Recognition of a Halomonas DUF2835 protein by an antibody Fv

A protein surface built from β-strands and short loops poses a mixed chemical problem. Its nonpolar side chains call for close-fitting cover, while the charged groups and backbone amides among them need either water or a hydrogen-bonding partner. The site considered here, on a DUF2835 domain-containing protein from Halomonas, is of this kind, and the binder is an antibody Fv.

Target sequence: MPSIDVILHLSPDECLAHYEGRVANVRTRSVDGRWVVFPSDAIRRVVGKNGVHGVFRLEFSAQGRFTSIHPLSYR

Starting design: VH: QVQLVQSGAEVKKPGASVKVSCKASGYTFTYYWIGWFRQAPGQGLEWIGDILPFLGRTNYNEIFKGKATMTADTSTNTAYMELSSLRSEDTAVYYCSRLPDPDGEEYWGQGTLVTVSS VL: DIQMTQRPDSLSASVGDRVTMSCKSSQSLSSSGYLGNQLTWYQQKPGQPPKLLIYWISKRASGVPDRFSGSGSGTDFTFTISSLQPEDIATYYCQNSYDSVMTFGQGTKVEIK

A model of the two together, with the target as the first chain:
């Protein structure tokens, strides 16, 4: 299963744009420097009261469809 | 407010090295990619490479591998780009930039002129 | 790597004119699953760093006037100034980011007649 790590730093207002369906995809540069596109729905799965902040692992099917996102702890 | 302030202009002889600094403020330095670019007089923009201070990740344009070295110091929020074995064709304005975030925000340093005189 | 070719190299237009320029990639920039290209347009005035105007093909950066727009797909991309203003005299660059590589077009210089 392909996975890519990204850093996200989104305010609550920026996350709200994704909740309202105004932005269909998030495009960002991964920790390894590749440009990554994933559905805005992923933000809902990791948003907290102060928005989204931290390093996250995105997972995709063998066909390249987004399947999951979860936070990582870095030391 | 986000700001990138670069070191001052440099004049170097062929064969020397130069190290350009890019001091960042107004944001969390460790989590954003910093790109390095140059522009020779009267010419277009050329990407040298970029660095993510988080874990020191780097990507280099193939033509600059072995010639450019990028580093970042998270204690001083400063990125560096060193260019070795300077030649006259390395005369250019060198820029650092905080690369676009997901909201399309991007910031550039003021540029550093490096002149290599033979 | 993907090469970006801009046309024309330069153009002259009058204030108020619609100005259009193109950027062509050597390979299609269509997304393939989760990896995507970021096609970007910059404005650069003499003695200044580049300024981001358009990212992700067609999204205007914050504070960019709506007379600036971008469009395109595949290998063919267009940047348009709907009503040229005197302050728009500059060189415009397209730039693509794919994987870890960034590539600039050679630029289109815009002048006022």
């Amino acid at each position: 299963m392909p996975s890519i790590d990204v850093i996200l730093h989104l305010s609550p207002d920026e996350c709200l744009a994704h909740y309202e369906g105004r932005v269909a995809n998030v495009r960002t540069r991964s920790v390894d420097g590749r440009w990554v596109v994933f559905p805005s729905d992923a933000i809902r799965r990791v948003v907290g009261k102060n928005g989204v902040h931290g390093v996250f692992r995105l997972e995709f099917s063998a066909q390249g469809r987004f399947t999951s996102i979860h936070p990582l702890s870095y030391r | 407010q986000v700001q990138l302030v670069q070191s001052g202009a440099e004049v170097k002889k062929p064969g020397a090295s130069v190290k350009v600094s890019c001091k960042a403020s107004g944001y969390t330095f460790t989590y954003y990619w910093i790109g390095w670019f140059r522009q020779a007089p009267g010419q277009g923009l050329e990407w040298i490479g970029d660095i993510l201070p988080f874990l020191g990740r780097t990507n280099y344009n193939e033509i600059f591998k072995g010639k450019a070295t990028m580093t970042a110091d998270t204690s001083t929020n400063t990125a560096y780009m060193e260019l070795s074995s300077l030649r006259s064709e390395d005369t250019a304005v060198y820029y650092c930039s905080r690369l676009p975030d997901p909201d399309g925000e991007e910031y550039w340093g003021q540029g550093t002129l490096v002149t290599v005189s033979s | 790597d993907i090469q970006m070719t801009q046309r024309p190299d330069s153009l002259s237009a009058s204030v108020g004119d619609r100005v259009t320029m193109s950027c062509k990639s050597s390979q299609s920039l269509s997304s393939s699953g989760y990896l995507g290209n970021q096609l970007t347009w910059y404005q650069q005035k003499p003695g200044q760093p580049p300024k981001l105007l358009i990212y992700w093909i067609s999204k205007r950066a914050s504070g960019v006037p709506d007379r600036f727009s971008g469009s395109g797909s595949g290998t063919d991309f267009t940047f348009t100034i709907s009503s040229l203003q005197p302050e728009d005299i500059a060189t415009y660059y397209c730039q693509n980011s794919y994987d870890s590589v960034m590539t600039f077009g050679q630029g289109t210089k815009v002048e006022i007649k």

Residues are numbered sequentially along each chain, not by an antibody convention. All structures and binding outcomes here come from computational prediction, and none has been measured in the laboratory.

At the start, heavy-chain Y31, L52 and F54 gather around target I7, heavy-chain W33 covers target R29 and G33, and heavy-chain D50 forms a salt bridge with target R29. In CDR-L1, light-chain Y34 and G36 make backbone-to-backbone hydrogen bonds with target V37 and W35, respectively. Each trial alters the best design so far and is compared with it.

Trial 1. Heavy-chain F54V/N59R is predicted to strengthen binding. Both changes lie in CDR-H2. The phenylalanine touches target I7, V55 and Y74, whereas the smaller valine keeps only Y74. The asparagine merely grazes the target's R29–G33 turn, but the longer arginine hydrogen-bonds to the backbone of D32 and lies against G33. Elsewhere, heavy-chain T28 gains a hydrogen bond to target H9 and heavy-chain Y31 reaches target H53, while the salt bridge from heavy-chain D50 is lost. The new contacts plausibly outweigh the losses, though neither change can be credited alone. Both are carried forward in the new best design so far.

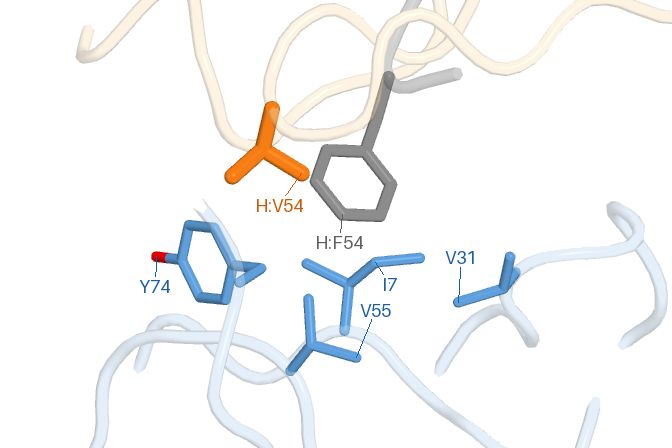
Heavy-chain F54V beside target I7, V31, V55 and Y74, with the old side chain gray, the new one orange and target residues blue. Each close-up shows one of several predicted models, with close polar atoms joined by dashes; the text goes by what most predictions agree on, which may be fewer bonds.

Trial 2. With heavy-chain R59N and light-chain G36H, predicted binding is much weaker. The restored asparagine cannot hold the backbone of target D32. The histidine, in CDR-L1, touches target V37 but lacks the glycine's backbone bond to target W35. The binder shifts, regaining the heavy-chain D50 salt bridge but losing its heavy-chain T28 contact with target H9. Two lost backbone bonds may be more than a salt bridge can repay. Neither change is kept.

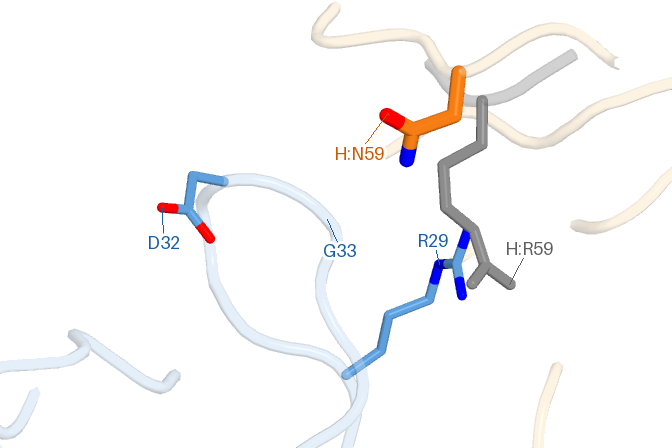
Heavy-chain R59N near target R29, D32 and G33, with the old binder laid onto the new pose.

Trial 3. Heavy-chain G104F with light-chain G36H is predicted to impair binding. In CDR-H3, the phenylalanine reaches target W35, which the glycine does not steadily touch. The histidine keeps the backbone bond to W35 this time and also meets target V37. However, heavy-chain P102 loses W35, and heavy-chain R59 gives up its bond to target D32 and sits near the like charge of target R29. The added ring may simply displace an existing contact. The pair is dropped.

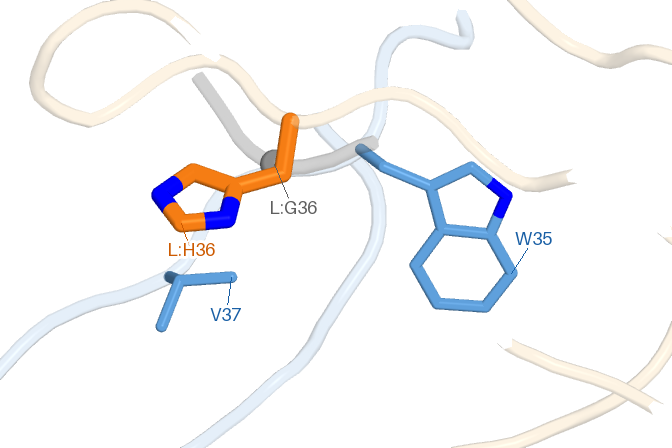
Light-chain G36H with target W35 and V37.

Trial 4. Heavy-chain D101V with light-chain G36H is predicted to be very harmful. Aspartate and valine alike only brush target W35 from CDR-H3, and the histidine again keeps the backbone bond and touches target V37. Light-chain Q38 loses its hydrogen bond to the backbone of target W35, and heavy-chain R57 loses touch with target D32. These modest differences do not readily explain so large an effect. Both changes are discarded.

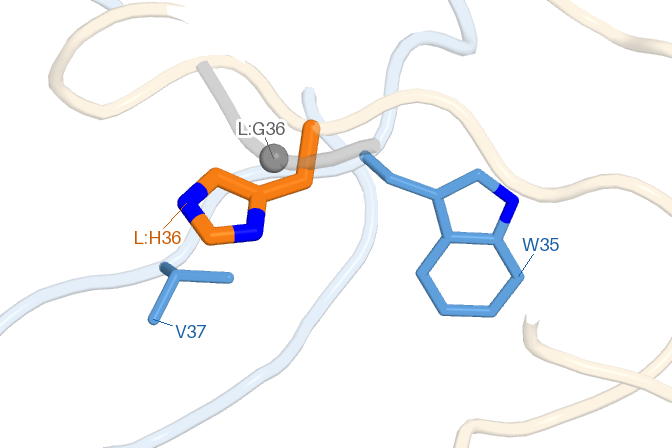
Light-chain G36H alongside target W35 and V37.

Trial 5. Predicted binding is far weaker with heavy-chain T28Y and light-chain Y34L. In CDR-H1, the tyrosine still rests on target H9 but lacks the threonine's hydrogen bond. The leucine preserves the backbone bond to target V37 and the contact with F60, while exchanging target I4 for L58 and F66. Its new nonpolar neighbors apparently do not compensate, though the cost could arise in either chain. The best design so far stands.

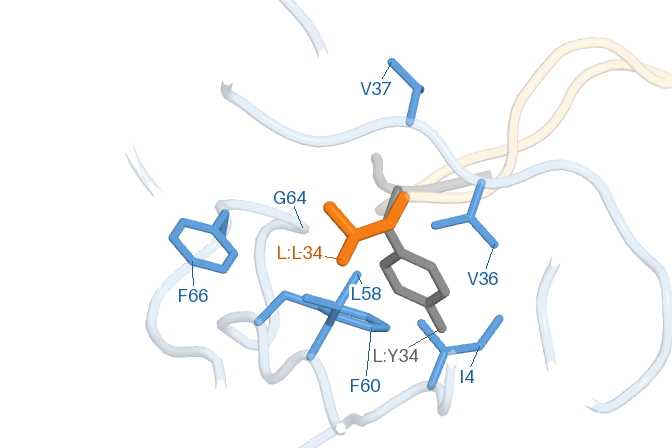
Light-chain Y34L among target I4, V37, L58, F60 and F66.

Trial 6. Heavy-chain R57I/L99F is predicted to be strongly deleterious. Before the change, the CDR-H2 arginine hydrogen-bonds to the backbone of target V31 and lies along V31 and D32, while the CDR-H3 leucine touches target R29. The variant cannot be placed reliably on the target, so its contacts are unknown. An isoleucine side chain cannot donate that bond, and phenylalanine might crowd R29. Neither is retained.

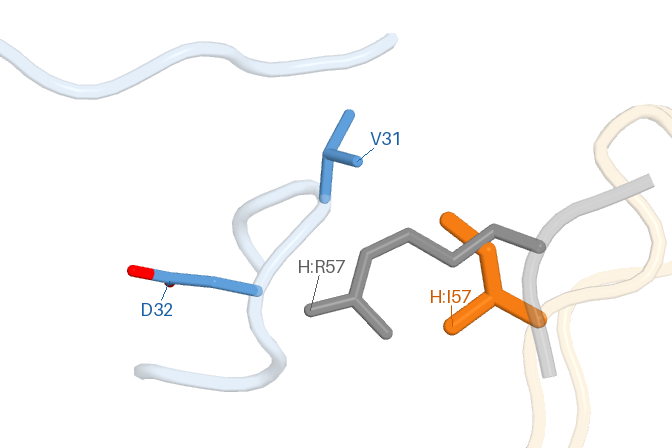
Heavy-chain R57I at target V31 and D32.

Trial 7. Heavy-chain Y31Q with light-chain S97V is predicted to weaken binding greatly. The CDR-H1 tyrosine spans target I7, H9, H53 and G54, whereas the CDR-L3 serine only skims target G33 and R34. No dependable binding geometry emerges for the variant. Replacing a broad ring with a flexible amide is a plausible cause, but the valine may contribute. The pair is set aside.

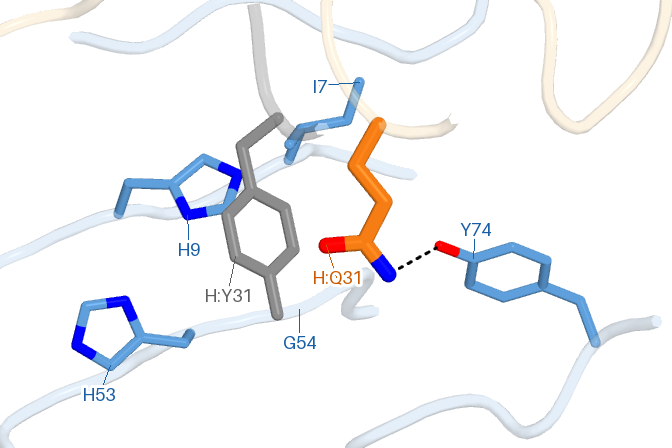
Heavy-chain Y31Q with target I7, H9, H53 and G54.

Trial 8. With heavy-chain Y32L/L52F, predicted binding is again much weaker. The original tyrosine touches target H9, and the original leucine fits against target I7 and V31. The variant's position is too uncertain for contacts to be read. Losing a ring beside H9, or forcing one into space that suits leucine, could account for the result. Both original residues stay.

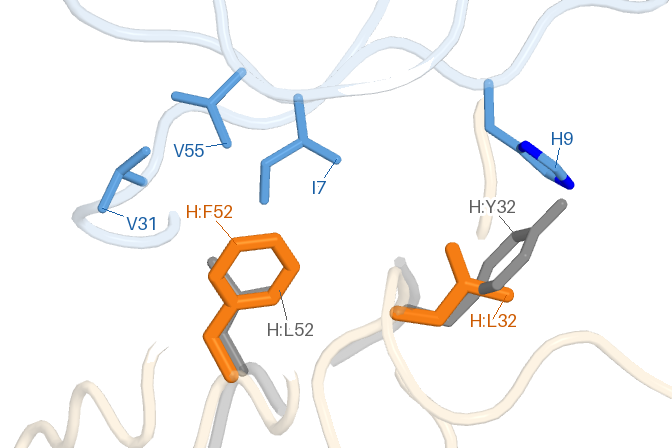
Heavy-chain Y32L/L52F near target I7, H9, V31 and V55.

Trial 9. Heavy-chain R59N with light-chain S32K is predicted to impair binding severely. Neither serine nor lysine makes a lasting target contact from this CDR-L1 position. The asparagine forfeits the bond to the backbone of target D32 and, as in trial 2, the binder shifts and recovers the heavy-chain D50 salt bridge. Heavy-chain P102 picks up target L10 and V26, but heavy-chain Y31 leaves target H53 and G54. The repetition suggests that heavy-chain R59 helps set the binder's orientation. The changes are not kept.

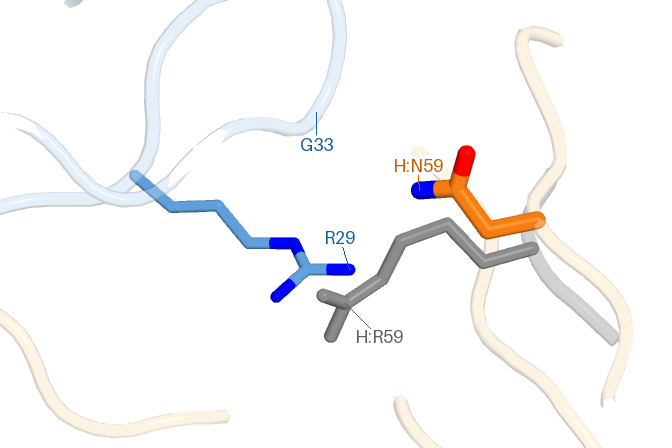
Heavy-chain R59N near target R29 and G33, with the old binder superimposed on the new pose.

Trial 10. Heavy-chain Y31E with light-chain L35F is predicted to be harmful. The glutamate touches target H9 and hydrogen-bonds to H53, but abandons I7 and G54. In CDR-L1, the phenylalanine adds target I4 and V36 to the leucine's contact with R34. Heavy-chain Y32 takes over hydrogen bonding to target H9 from heavy-chain T28, and heavy-chain R59 loses its backbone partner. A carboxylate can suit a histidine, yet it is probably poor cover for the isoleucine nearby. The pair is rejected.

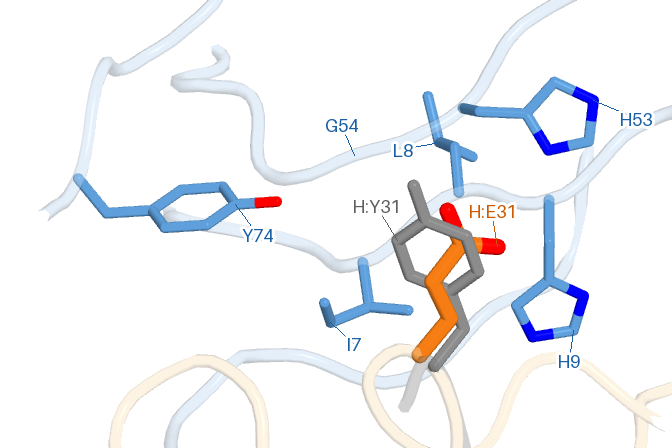
Heavy-chain Y31E among target I7, H9, H53 and G54.

Trial 11. Heavy-chain W33Y/P100W is predicted to weaken binding sharply. The CDR-H1 tryptophan covers target R29, V31, D32 and G33. Its tyrosine replacement reaches I7 and hydrogen-bonds to the backbone of V31, but leaves R29 and D32. In CDR-H3, the proline's backbone bond to target R29 gives way to a tryptophan contact with target W35. Both changes thus withdraw a partner from R29, which may explain the loss. Neither is carried forward.

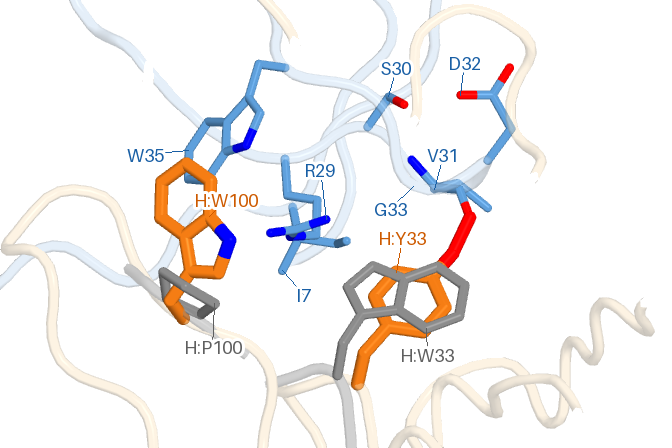
Heavy-chain W33Y/P100W with target I7, R29, V31, D32, G33 and W35.

Trial 12. Heavy-chain T28L with light-chain Y34F is predicted to be strongly deleterious. The phenylalanine reproduces the tyrosine's contacts with target I4, F60 and the V37 backbone. The leucine, by contrast, loses target H9 altogether, and heavy-chain Y31 slips off target H53. Together with trial 5, this points to the value of a small hydrogen-bonding residue beside H9, although both trials also remove the hydroxyl of light-chain Y34. The best design so far is unchanged.

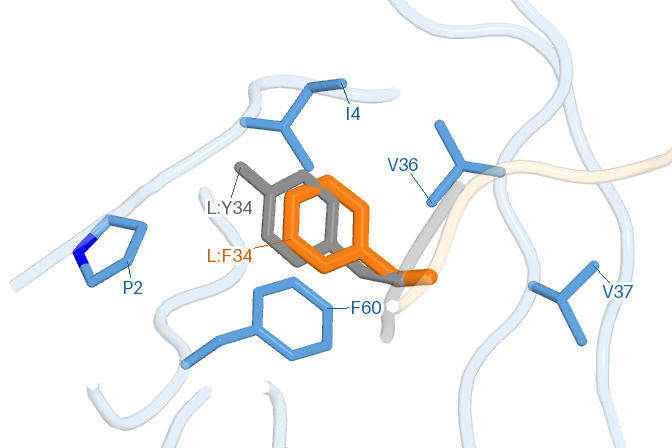
Light-chain Y34F near target I4, V37 and F60.

Trial 13. Light-chain Q38N/W56F is predicted to be roughly neutral. The shorter asparagine still touches target W35 but no longer hydrogen-bonds to its backbone. In CDR-L2, phenylalanine meets target R27 and W35 just as tryptophan does, so a smaller ring appears adequate. Heavy-chain R59 also loses its bond to target D32, suggesting that neither hydrogen bond is indispensable. With no predicted gain, the changes are not adopted.

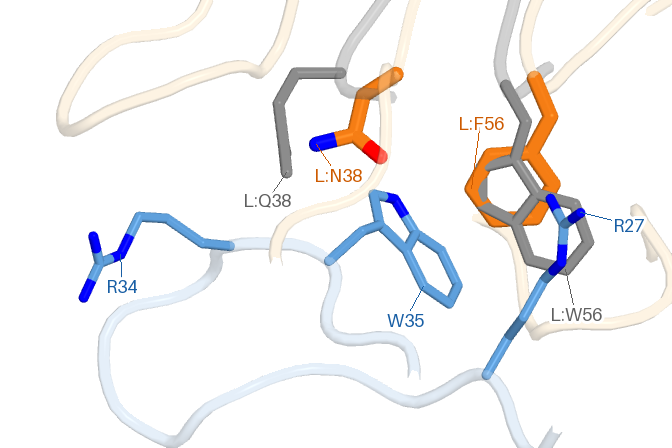
Light-chain Q38N/W56F beside target R27, R34 and W35.

Trial 14. For heavy-chain Y31F/L52F, predicted binding is far weaker. One change removes the hydroxyl from the ring spanning target I7, H9, H53 and G54, and the other enlarges the side chain against target I7 and V31. No trustworthy complex is obtained. Trial 8 shares both L52F and this result, making crowding a reasonable suspicion, though the lost hydroxyl may also matter. Both changes are dropped.

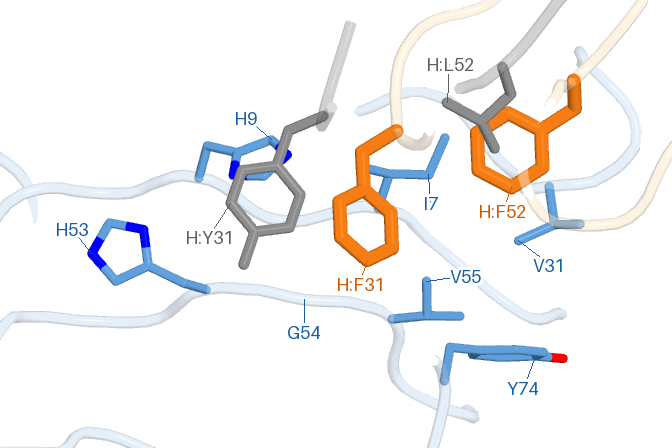
Heavy-chain Y31F/L52F around target I7, H9, V31, H53 and G54.

Trial 15. Heavy-chain V54S with light-chain Y98F is predicted to impair binding. The serine gives up the valine's contact with target Y74, and in CDR-L3 the phenylalanine loses the tyrosine's glancing touch on target R34. Heavy-chain T28 and Y31 also let go of target H9 and I7, respectively. Serine may be too small and polar to support this end of the interface. The pair is not retained.

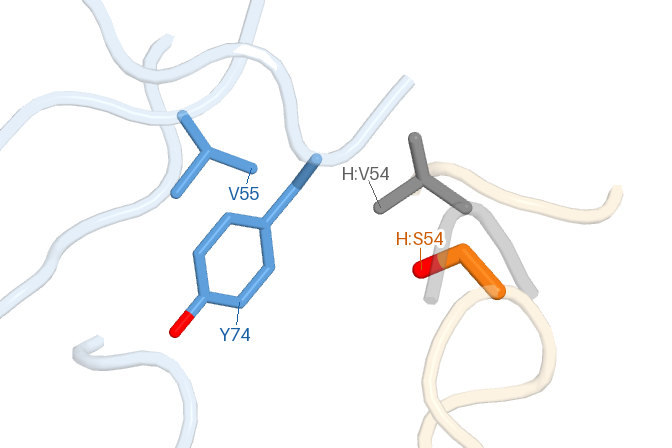
Heavy-chain V54S near target V55 and Y74.

Trial 16. Heavy-chain Y31H/Y32N is predicted to weaken binding. The histidine holds target I7 and H9 but falls short of H53 and G54, and the asparagine loses H9. Heavy-chain T28 also leaves target H9, while heavy-chain R59 moves its backbone bond from target D32 to G33. The smaller side chains seem to leave the target's two histidines poorly covered. Both tyrosines stay.

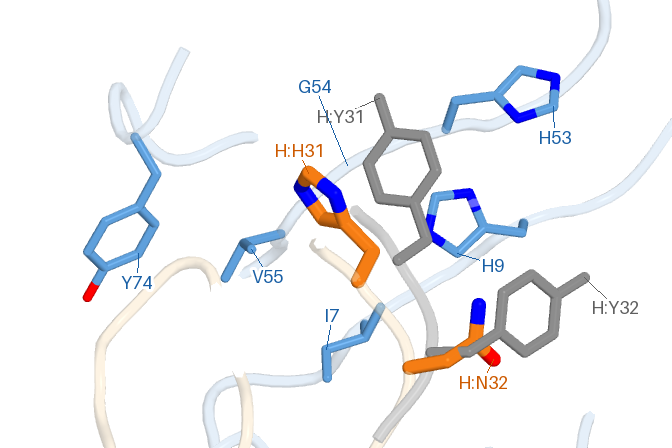
Heavy-chain Y31H/Y32N with target I7, H9, H53 and G54.

Trial 17. Light-chain G36H/L39F is predicted to improve binding. The histidine keeps the glycine's backbone bond to target W35, nestles against R27, W35 and V37, and hydrogen-bonds to R27. Neither leucine nor phenylalanine at light-chain position 39 steadily touches the target. Light-chain Y98 and S100 gain contacts with target R34, while a few heavy-chain contacts with target V31 and D32 lapse. In trials 2 to 4 the histidine does not engage R27, so the phenylalanine may help indirectly by shaping CDR-L1, although neither change is tested alone. Both enter the new best design so far.

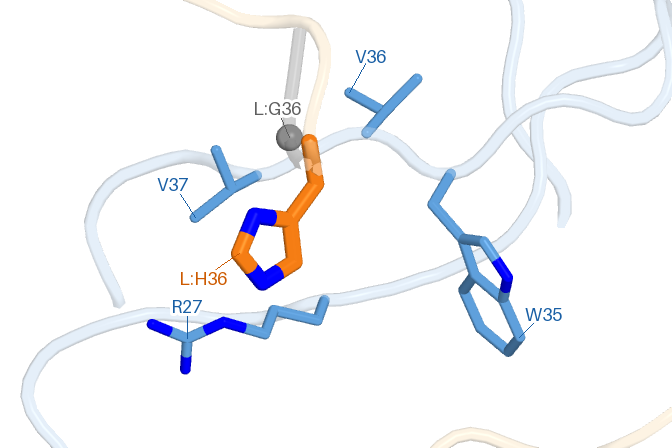
Light-chain G36H with target R27, W35, V36 and V37.

Trial 18. Heavy-chain R57K/L99P is predicted to be very harmful. Lysine preserves the charge and the contact with target V31 but not the arginine's bond to its backbone. Proline loses the leucine's contact with target R29. The hydrogen bonds from heavy-chain P100 to target R29 and from light-chain H36 to target R27 also disappear, and heavy-chain R59 and light-chain K59 come close to those same arginines. Lost partners and charge repulsion offer a likely explanation. The changes are discarded.

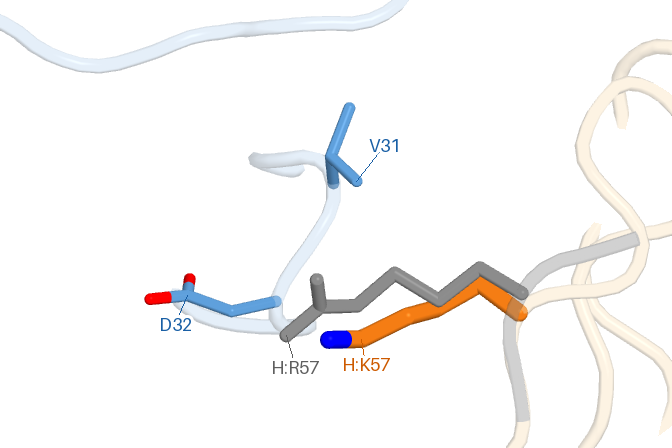
Heavy-chain R57K at target V31 and D32.

The best design overall is that of trial 17, carrying heavy-chain F54V/N59R and light-chain G36H/L39F. Its interface is modelled with confidence, and its predicted binding is much stronger than that of the starting design.

Final design: VH: QVQLVQSGAEVKKPGASVKVSCKASGYTFTYYWIGWFRQAPGQGLEWIGDILPVLGRTRYNEIFKGKATMTADTSTNTAYMELSSLRSEDTAVYYCSRLPDPDGEEYWGQGTLVTVSS VL: DIQMTQRPDSLSASVGDRVTMSCKSSQSLSSSGYLHNQFTWYQQKPGQPPKLLIYWISKRASGVPDRFSGSGSGTDFTFTISSLQPEDIATYYCQNSYDSVMTFGQGTKVEIK

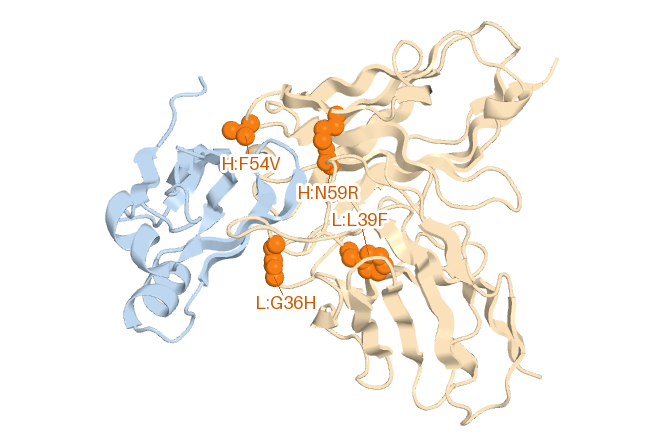
The final complex, with the target pale blue, the binder pale orange and side chains that differ from the start as orange spheres.

The predictions favor a binder that engages three parts of this target, although paired changes leave each residue's share uncertain. Around target I7, H9 and H53, they favor a small hydrogen-bonding threonine at heavy-chain 28, tyrosines at heavy-chain 31 and 32, and compact aliphatic residues at heavy-chain 52 and 54, the latter facing target Y74. At the target's R29–G33 turn, they favor arginines at heavy-chain 57 and 59 to reach the backbone, with heavy-chain W33, L99 and P100 surrounding R29. Along target W35–V37, they favor backbone pairing with CDR-L1, tyrosine at light-chain 34, an aromatic ring at light-chain 56, and light-chain H36 reaching target R27 in the company of light-chain F39.

The same predictions argue against added bulk at heavy-chain 52, smaller or more polar replacements for the CDR-H1 tyrosines, and leaving target H9 or R29 without partners. They give little support to adding large nonpolar groups in CDR-H3, or to recovering the heavy-chain D50 salt bridge at the price of a shifted binder.